The target is an Ecp2 effector protein domain-containing protein from Mycosphaerellaceae.

Target sequence: MQFATTILTLLAATSALAAPVDSNTSSLQARKVAPEQSTCKAYRNDMVNVNESVFIVTLGRPYLGGGRCKELRDKINGVAKVNYMKCSGSSGKTNTKLAIHSDMQGANIANMNRGLKAAYPEIKFNCPTSIYNP

Starting minibinder: GLSKEEKLKEVDKIEREVNKLHKELEEDPDPDYIYTYNKLKKRVDAILEGHPLYNEMVFELERIAYQIGKKSKKKIKKKFDKFIKKLRKIVES

Structure prediction before any mutation:
């Protein structure tokens, strides 16, 4: 009992190690995203005659060749509009990367985390909820 | 707006950002090309504010950016170098 509790406590503490590491990814090197975690960058597409938000999501699930990409896009789209989605592998296919183009509608941007959660219920998402925030 | 000297500095910044992209393409075959486009367009907006060739240059920038990750990095670098040369010529004229 106490030995198993101690091990679980240490494992829980080491699982929390994933939280502070992502602060270095912008300037140093790509980090492997831990299981059930994710990173998200979001910005506006400024190309002429395109009014899209762009979400670049890396999540802690192995990339298995993209066979589920359409299914996952459809699940997200049921909650937050998806105009285009590309699935690819990152960190030696130990992670999955999603490039999602959506509308620049504020409610849709705010809903993207819920949309992602519909596709990946066990993953923690933290996409920005506002890109065009006056 | 910007003085001629300030515009030339902005062109130099575009060139540095393109060189950085070229190096990044060696390590990431699926780069974040819209982010790159947004950064470069912001500078083109400042350089060509009110200029009659603005739309032409933004359209050309879009065409090049769309091809990032689809064409070889050598070909992309060549397209950007031609774009930068044209932009610099406009500023200097």
């Amino acid at each position: 009992m106490q030995f198993a509790t101690t091990i679980l406590t240490l494992l829980a503490a080491t699982s929390a190690l994933a939280a502070p590491v992502d602060s270095n990814t912008s300037s140093l090197q790509a980090r492997k995203v831990a299981p059930e975690q994710s990173t998200c960058k979001a910005y506006r597409n400024d190309m002429v005659n395109v009014n899209e938000s762009v979400f670049i999501v890396t999540l802690g699930r192995p990339y298995l060749g993209g066979g589920r990409c359409k299914e996952l896009r459809d699940k997200i789209n049921g909650v937050a509009k998806v105009n285009y989605m590309k699935c690819s592998g990152s960190s030696g296919k130990t992670n999955t990367k999603l490039a999602i183009h959506s509308d620049m509608q504020g409610a849709n941007i705010a809903n993207m985390n819920r949309g992602l959660k519909a596709a990946y219920p066990e993953i923690k998402f933290n996409c920005p909820t506002s890109i065009y925030n006056p | 707006g910007l003085s001629k000297e300030e515009k030339l500095k902005e062109v130099d910044k575009i060139e540095r950002e393109v060189n950085k992209l070229h190096k990044e393409l060696e390590e990431d075959p699926d780069p974040d090309y819209i982010y790159t486009y947004n950064k470069l367009k912001k500078r083109v907006d400042a350089i060509l504010e009110g200029h009659p060739l603005y739309n032409e240059m933004v359209f050309e920038l879009e065409r090049i950016a769309y091809q990032i990750g689809k064409k070889s990095k050598k070909k992309i670098k060549k397209k950007f170098d031609k774009f930068i040369k044209k932009l610099r010529k406009i500023v200097e004229s």

Every structure here is a prediction, and every binding outcome is computed from those structures rather than measured.

The first variant, Y66K, gives a large predicted gain. In the binder's helix 3, Tyr66 only grazes target Met47, whereas lysine settles against it. Its flexible hydrocarbon stem may fit beside the methionine more easily than a rigid ring does. Some way off, binder Asp30 also picks up a hydrogen bond to target Ser88, so the benefit may not be purely local. This variant becomes the working design.

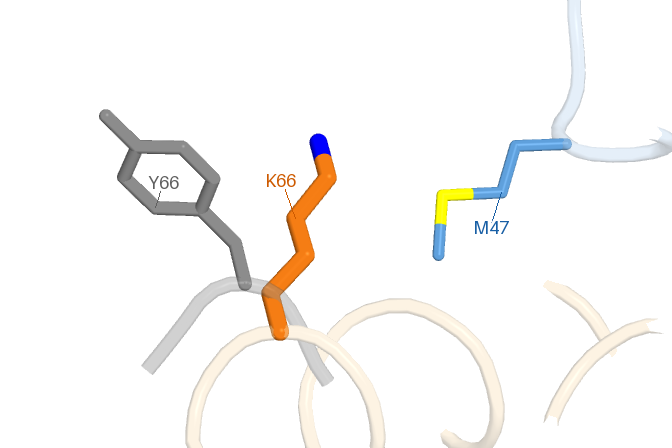
Y66K beside target Met47, with the old side chain in gray, the new one in orange and the target in blue. Throughout, dashed lines are the polar contacts of just the one model drawn; the text follows the consensus of the predictions, so the two can differ.

With D30N and E62D added together, computed binding goes up sharply. In the binder loop before helix 2, Asn30 gives up the aspartate's salt bridge to target Lys86 and hydrogen-bonds to that residue's backbone instead. It also rests against target Lys86 and Ser88, keeping the bonds to Ser88 and Lys97. In helix 3, Glu62 lay against target Met47, while the shorter Asp62 contacts Val48 and bonds to its backbone. Two other hydrogen bonds appear, from the backbone of binder Pro29 to target Lys86 and from binder Lys66 to the backbone of target Val48. Both patches seem to fit more closely, but the credit cannot be divided. Both mutations are carried forward.

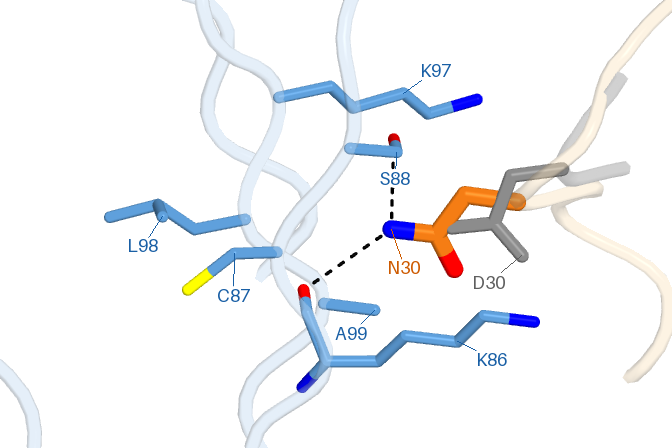
D30N among target residues Lys86, Ser88, Lys97 and their neighbours.

Pairing K20Y with A65W brings a large predicted loss, and no reliable bound arrangement emerges. Binder Lys20, in helix 1, has no consistent contact with the target, and Ala65, in helix 3, just brushes target Met47. Tryptophan could crowd that methionine, although an effect of Tyr20 cannot be excluded. The working design stays as it is.

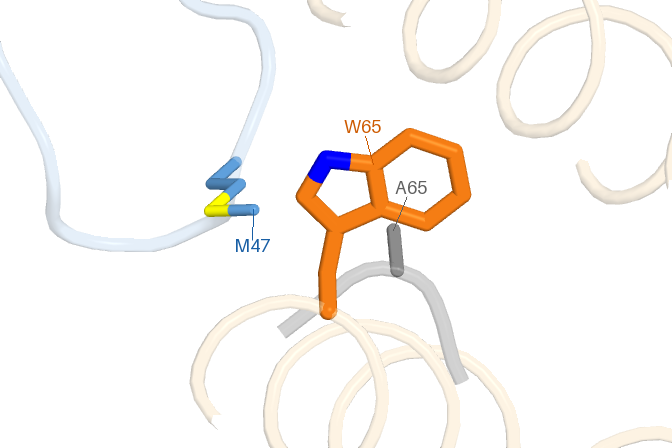
A65W next to target Met47.

K66R leaves computed binding essentially unchanged. Like lysine, arginine lies along target Met47 and donates a hydrogen bond to the Val48 backbone, though binder Tyr33 loses its contact with Met47. A long, flexible side chain ending in a positively charged donor appears to suit this position in either form. Lys66 is retained.

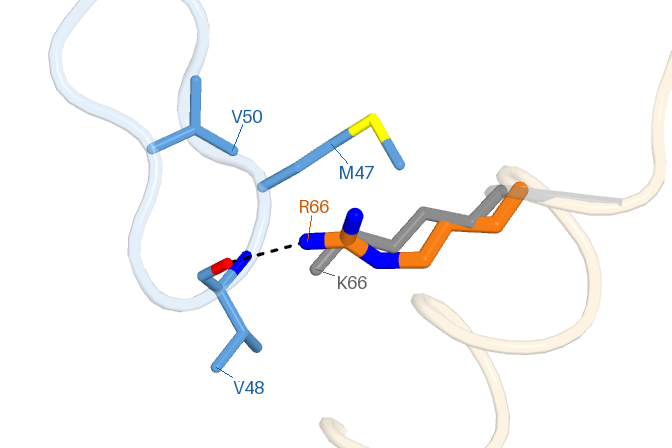
K66R with target Met47, Val48 and Val50.

Computed binding goes down steeply for K41Y with A65I. In the working design, the binder's Lys41, in helix 2, only skims target Asp46, and Ala65 makes similarly light contact with Met47. The variant cannot be placed on the target with confidence, so its new contacts are unknown. A light contact need not mean spare room, and either larger side chain might obstruct this target loop. Neither is kept.

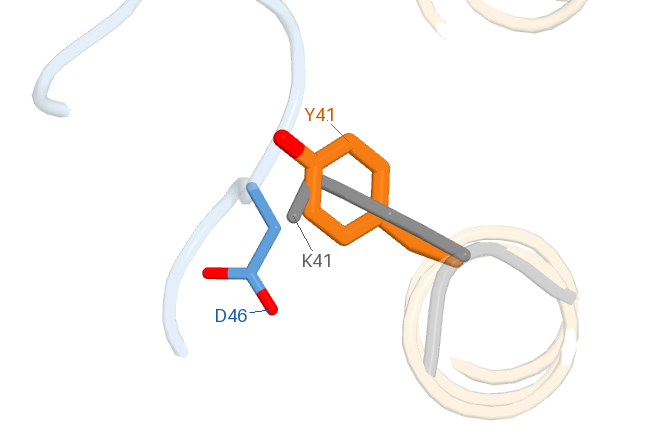
K41Y near target Asp46, with the variant overlaid on the working design's pose.

The variant carrying K20Y and I34F shows a large predicted loss and has no convincing binding mode. Binder Lys20 contributes no steady contact, but Ile34, early in helix 2, nestles among target Tyr43, Asn45 and Val54. A broad phenyl ring may be too big for a space that suits isoleucine. Since K20Y comes with it, this remains an inference, and both mutations are dropped.

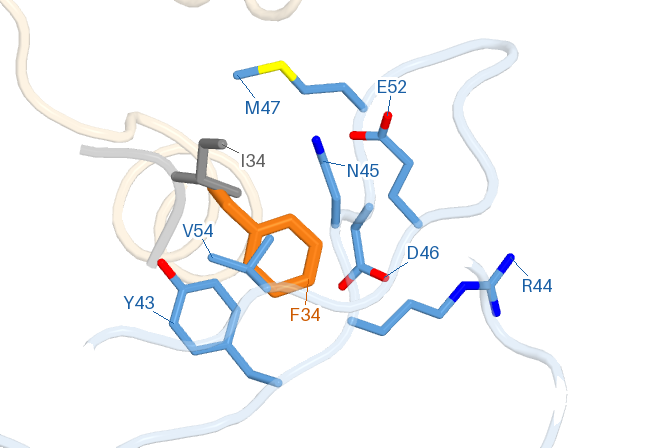
I34F superimposed on the working design's pose, near target Tyr43, Asn45 and Val54.

P29L and N38E together send computed binding far down, leaving the complex uncertain. Binder Pro29 bonds through its backbone to target Lys86, and Asn38, in helix 2, hydrogen-bonds to the backbone of target Arg44 and Asp46. Leucine could loosen the binder loop. Glutamate is longer than asparagine, lacks its donor group and would bring a negative charge near Asp46. Either could account for the result, and the pair is set aside.

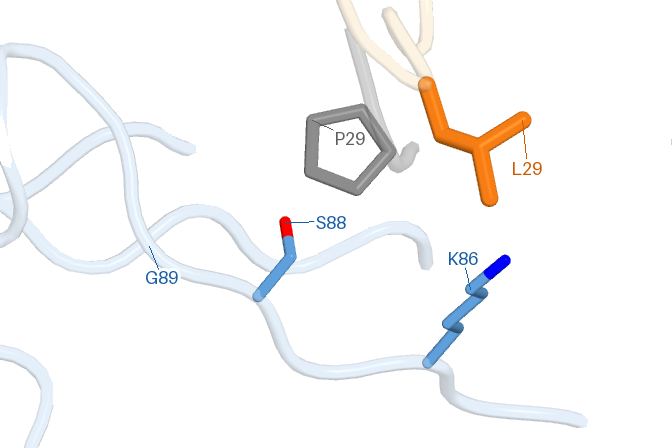
P29L laid over the working design's pose, with target Lys86, Ser88 and Gly89.

Y35W with F59L yields a predicted gain. In binder helix 2, Trp35 keeps the tyrosine's packing against target Tyr43 and the hydrogen bond from its own backbone to that residue, and it now reaches target Lys41 as well. In helix 3, Leu59 touches target Val48 as phenylalanine did. The wider indole ring covering more of the target strand is a plausible explanation, but neither mutation is tested alone. Both enter the working design.

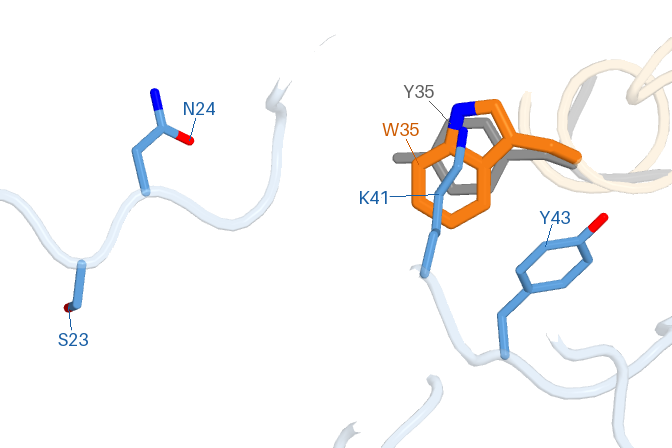
Y35W with target Lys41 and Tyr43, along with Ser23 and Asn24.

Combining I34L and N38D produces a large predicted loss, with no dependable placement of the binder. Leucine moves the branch point of the side chain that fits against target Tyr43, Asn45 and Val54. Aspartate keeps the shape of binder Asn38, but replaces the amide that bonds to the target backbone with a carboxylate beside target Asp46. Preserving size is evidently not enough for at least one of these positions. Ile34 and Asn38 stay.

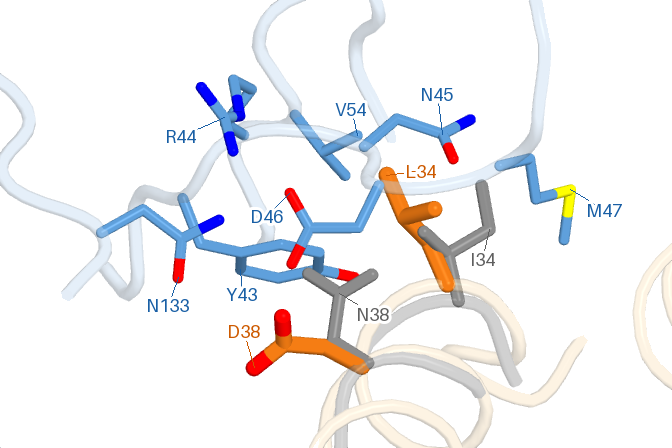
I34L and N38D overlaid on the working design's pose, facing target Tyr43 through Met47 and Val54.

When I34L is paired with D62P, computed binding again goes down heavily, and the bound geometry is unresolved. Besides altering the packing at binder position 34, this variant removes the carboxylate that bonds to the backbone of target Val48. Proline also lacks a backbone NH and could distort helix 3. The effect of leucine alone remains unknown, and neither mutation is adopted.

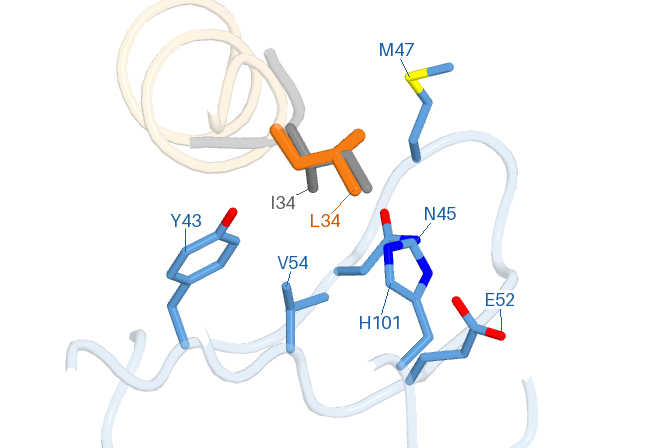
I34L among target Tyr43, Asn45, Val54 and His101.

A65E, on its own, causes a large predicted loss. Binder Ala65 makes only glancing contact with target Met47, yet with glutamate there the model finds no trustworthy complex. Together with the variants containing tryptophan and isoleucine, this suggests that helix 3 needs a small residue here, although glutamate's charge may add a cost of its own. Alanine remains.

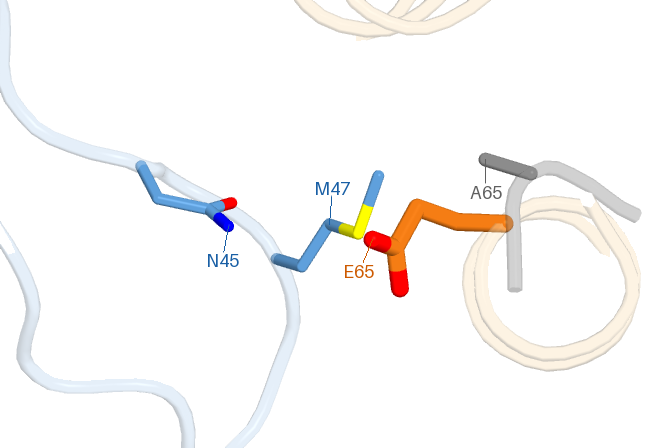
A65E placed on the working design's pose, beside target Asn45 and Met47.

For P29V with D62E, computed binding goes down by a wide margin. Binder Pro29 bonds through its backbone to target Lys86 and leans on Ser88, while valine scarcely reaches Lys86. Glu62 still bonds to the backbone of target Val48, but its packing shifts from Val48 to Met47. Binder Asn30 and Lys66 lose their bonds to the target backbone, and binder Asp32 no longer packs against target Tyr43. Both patches appear to slip, with neither mutation separable as the cause, and the variant is discarded.

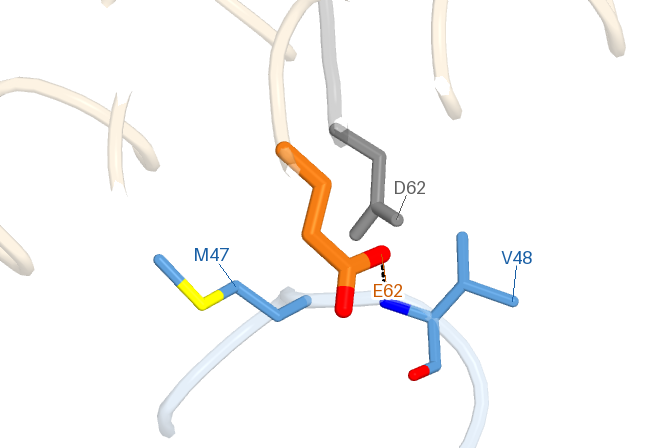
D62E alongside target Met47 and Val48.

K41A and D62P lead to a large predicted loss and no well-defined complex. Alanine trims binder Lys41, which has only marginal contact with target Asp46, while proline removes the Asp62 side chain that engages target Val48. Proline within a helix is the likelier cause on chemical grounds, though both variants containing it carry a second mutation. The working design is unchanged.

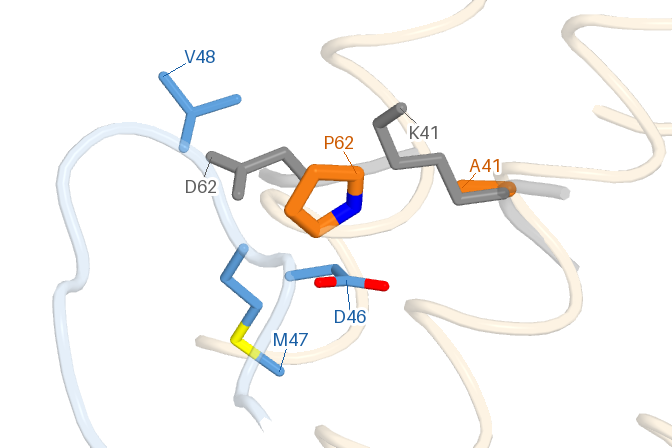
D62P and K41A superimposed on the working design's pose, with target Asp46, Met47 and Val48.

The single mutation D62S drives computed binding far down. Aspartate both contacts target Val48 and bonds to its backbone, whereas serine does neither and merely brushes Met47. Binder Leu59 also comes off Val48, and binder Pro29 and Asn30 lose their hydrogen bonds to target Lys86. Serine is probably too short to make the link, and the distant losses suggest that position 62 helps seat the whole binder. Asp62 is kept.

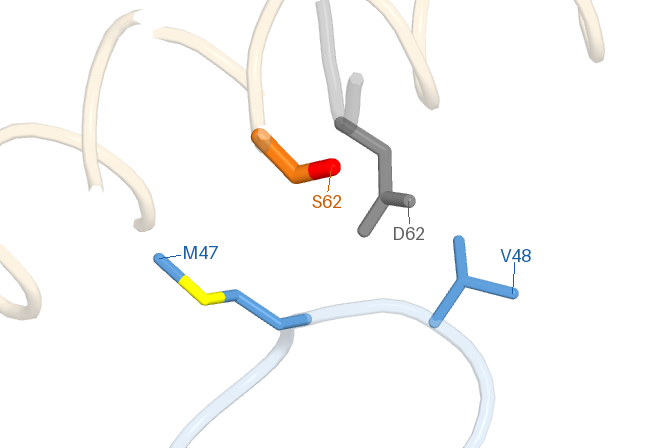
D62S near target Met47 and Val48.

W35V together with K42W registers a large predicted loss, and the binder's position becomes uncertain. Valine is unlikely to span target Lys41 and Tyr43 as Trp35 does, and it is less comfortable in a helix. Binder Lys42, also in helix 2, has no stable target contact, so the contacts say little about what tryptophan does there. Neither mutation goes forward.

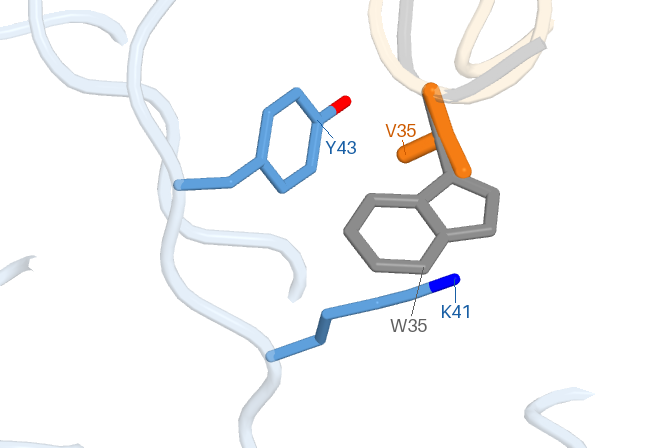
W35V overlaid on the working design's pose, by target Lys41 and Tyr43.

With D62Q, computed binding goes down, though less than with serine. Glutamine preserves the hydrogen bond to the target Val48 backbone and touches both Met47 and Val48. However, binder Lys66 loses its own bond to that backbone, and the bonds from binder Pro29 and Asn30 to target Lys86 disappear. As in the variant that restored glutamate, a longer side chain may hold the local contact while displacing others, and the missing charge could matter too. Aspartate stays in place.

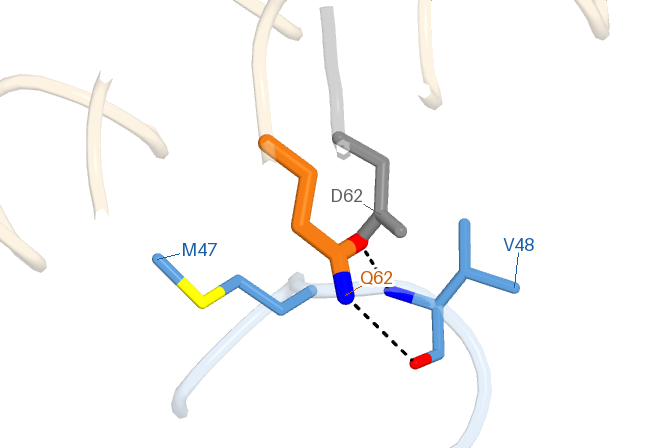
D62Q shown with target Met47 and Val48.

D28Q plus D32M results in a large predicted loss, without a credible docked structure. In the binder loop, Asp28 forms a salt bridge with target Lys97. Asp32 forms one with target Lys41, hydrogen-bonds to Tyr43 and sits against Tyr43 and Ile56. Neutral replacements cannot maintain either charge pair, which probably explains the loss, although their separate importance is unknown. Both aspartates are retained.

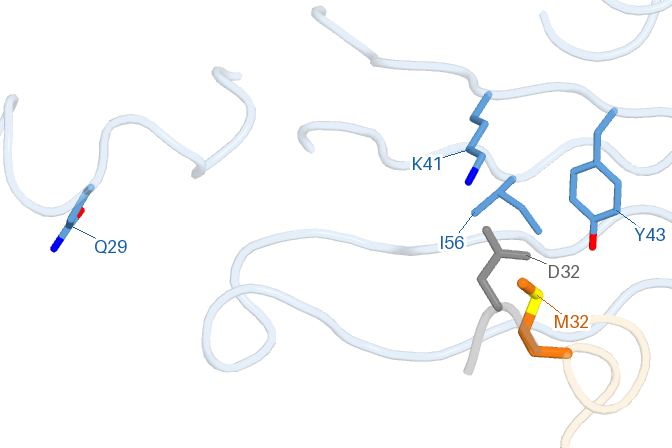
D32M with target Lys41, Tyr43 and Ile56.

Under D62M and A65W, computed binding goes down greatly, and no clear binding mode is predicted. Methionine cannot reproduce the aspartate's hydrogen bond to the target Val48 backbone, and tryptophan adds bulk near target Met47. Single mutations have shown both binder positions to be sensitive, so either could be responsible. The variant is not kept.

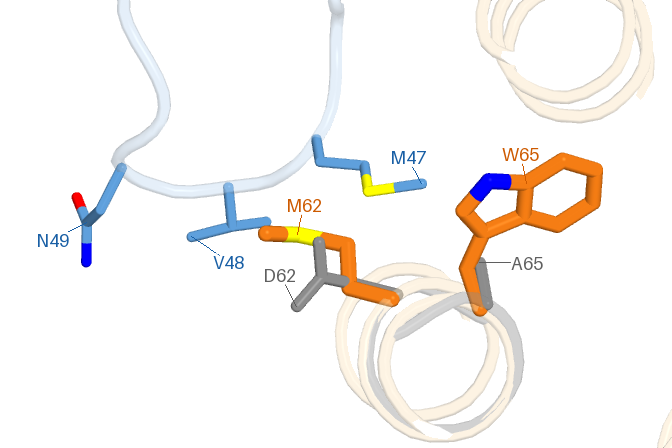
D62M and A65W laid over the working design's pose, near target Met47, Val48 and Asn49.

The best design overall carries D30N, Y35W, F59L, E62D and Y66K, and represents a large predicted gain over the start, with a confidently modelled interface.

Final sequence: GLSKEEKLKEVDKIEREVNKLHKELEEDPNPDYIWTYNKLKKRVDAILEGHPLYNEMVLELDRIAKQIGKKSKKKIKKKFDKFIKKLRKIVES

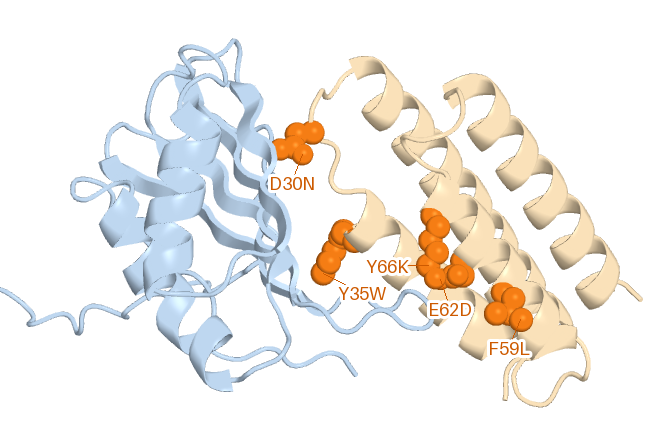
The whole final complex, with the target in pale blue, the binder in pale orange and the side chains that differ from the start as orange spheres.

The predictions favor a binder that meets the target's strands with a polar loop. Acidic residues at binder positions 28 and 32 pair with target Lys97 and Lys41, while Pro29 and Asn30 fit against target Lys86 and Ser88. In helix 2, they favor isoleucine at 34 against target Tyr43, Asn45 and Val54, a large aromatic at 35 across target Lys41 and Tyr43, and asparagine at 38 for the backbone of target Arg44 and Asp46. These preferences rest on modelled contacts and paired mutations. Binder Tyr33 and Tyr37 also contact target Met47, but are never varied.

The most direct evidence concerns helix 3, where it meets target Met47 and Val48. Predicted binding is best with aspartate at 62, alanine at 65 and lysine or arginine at 66, accompanied by a hydrophobic residue such as leucine at 59. The predictions argue against shortening or lengthening Asp62, enlarging Ala65 or putting proline in this helix. With less certainty about individual positions, they also disfavor replacing Pro29, neutralizing Asp28 and Asp32, reshaping Ile34, shrinking Trp35 or placing an acid at 38 beside target Asp46.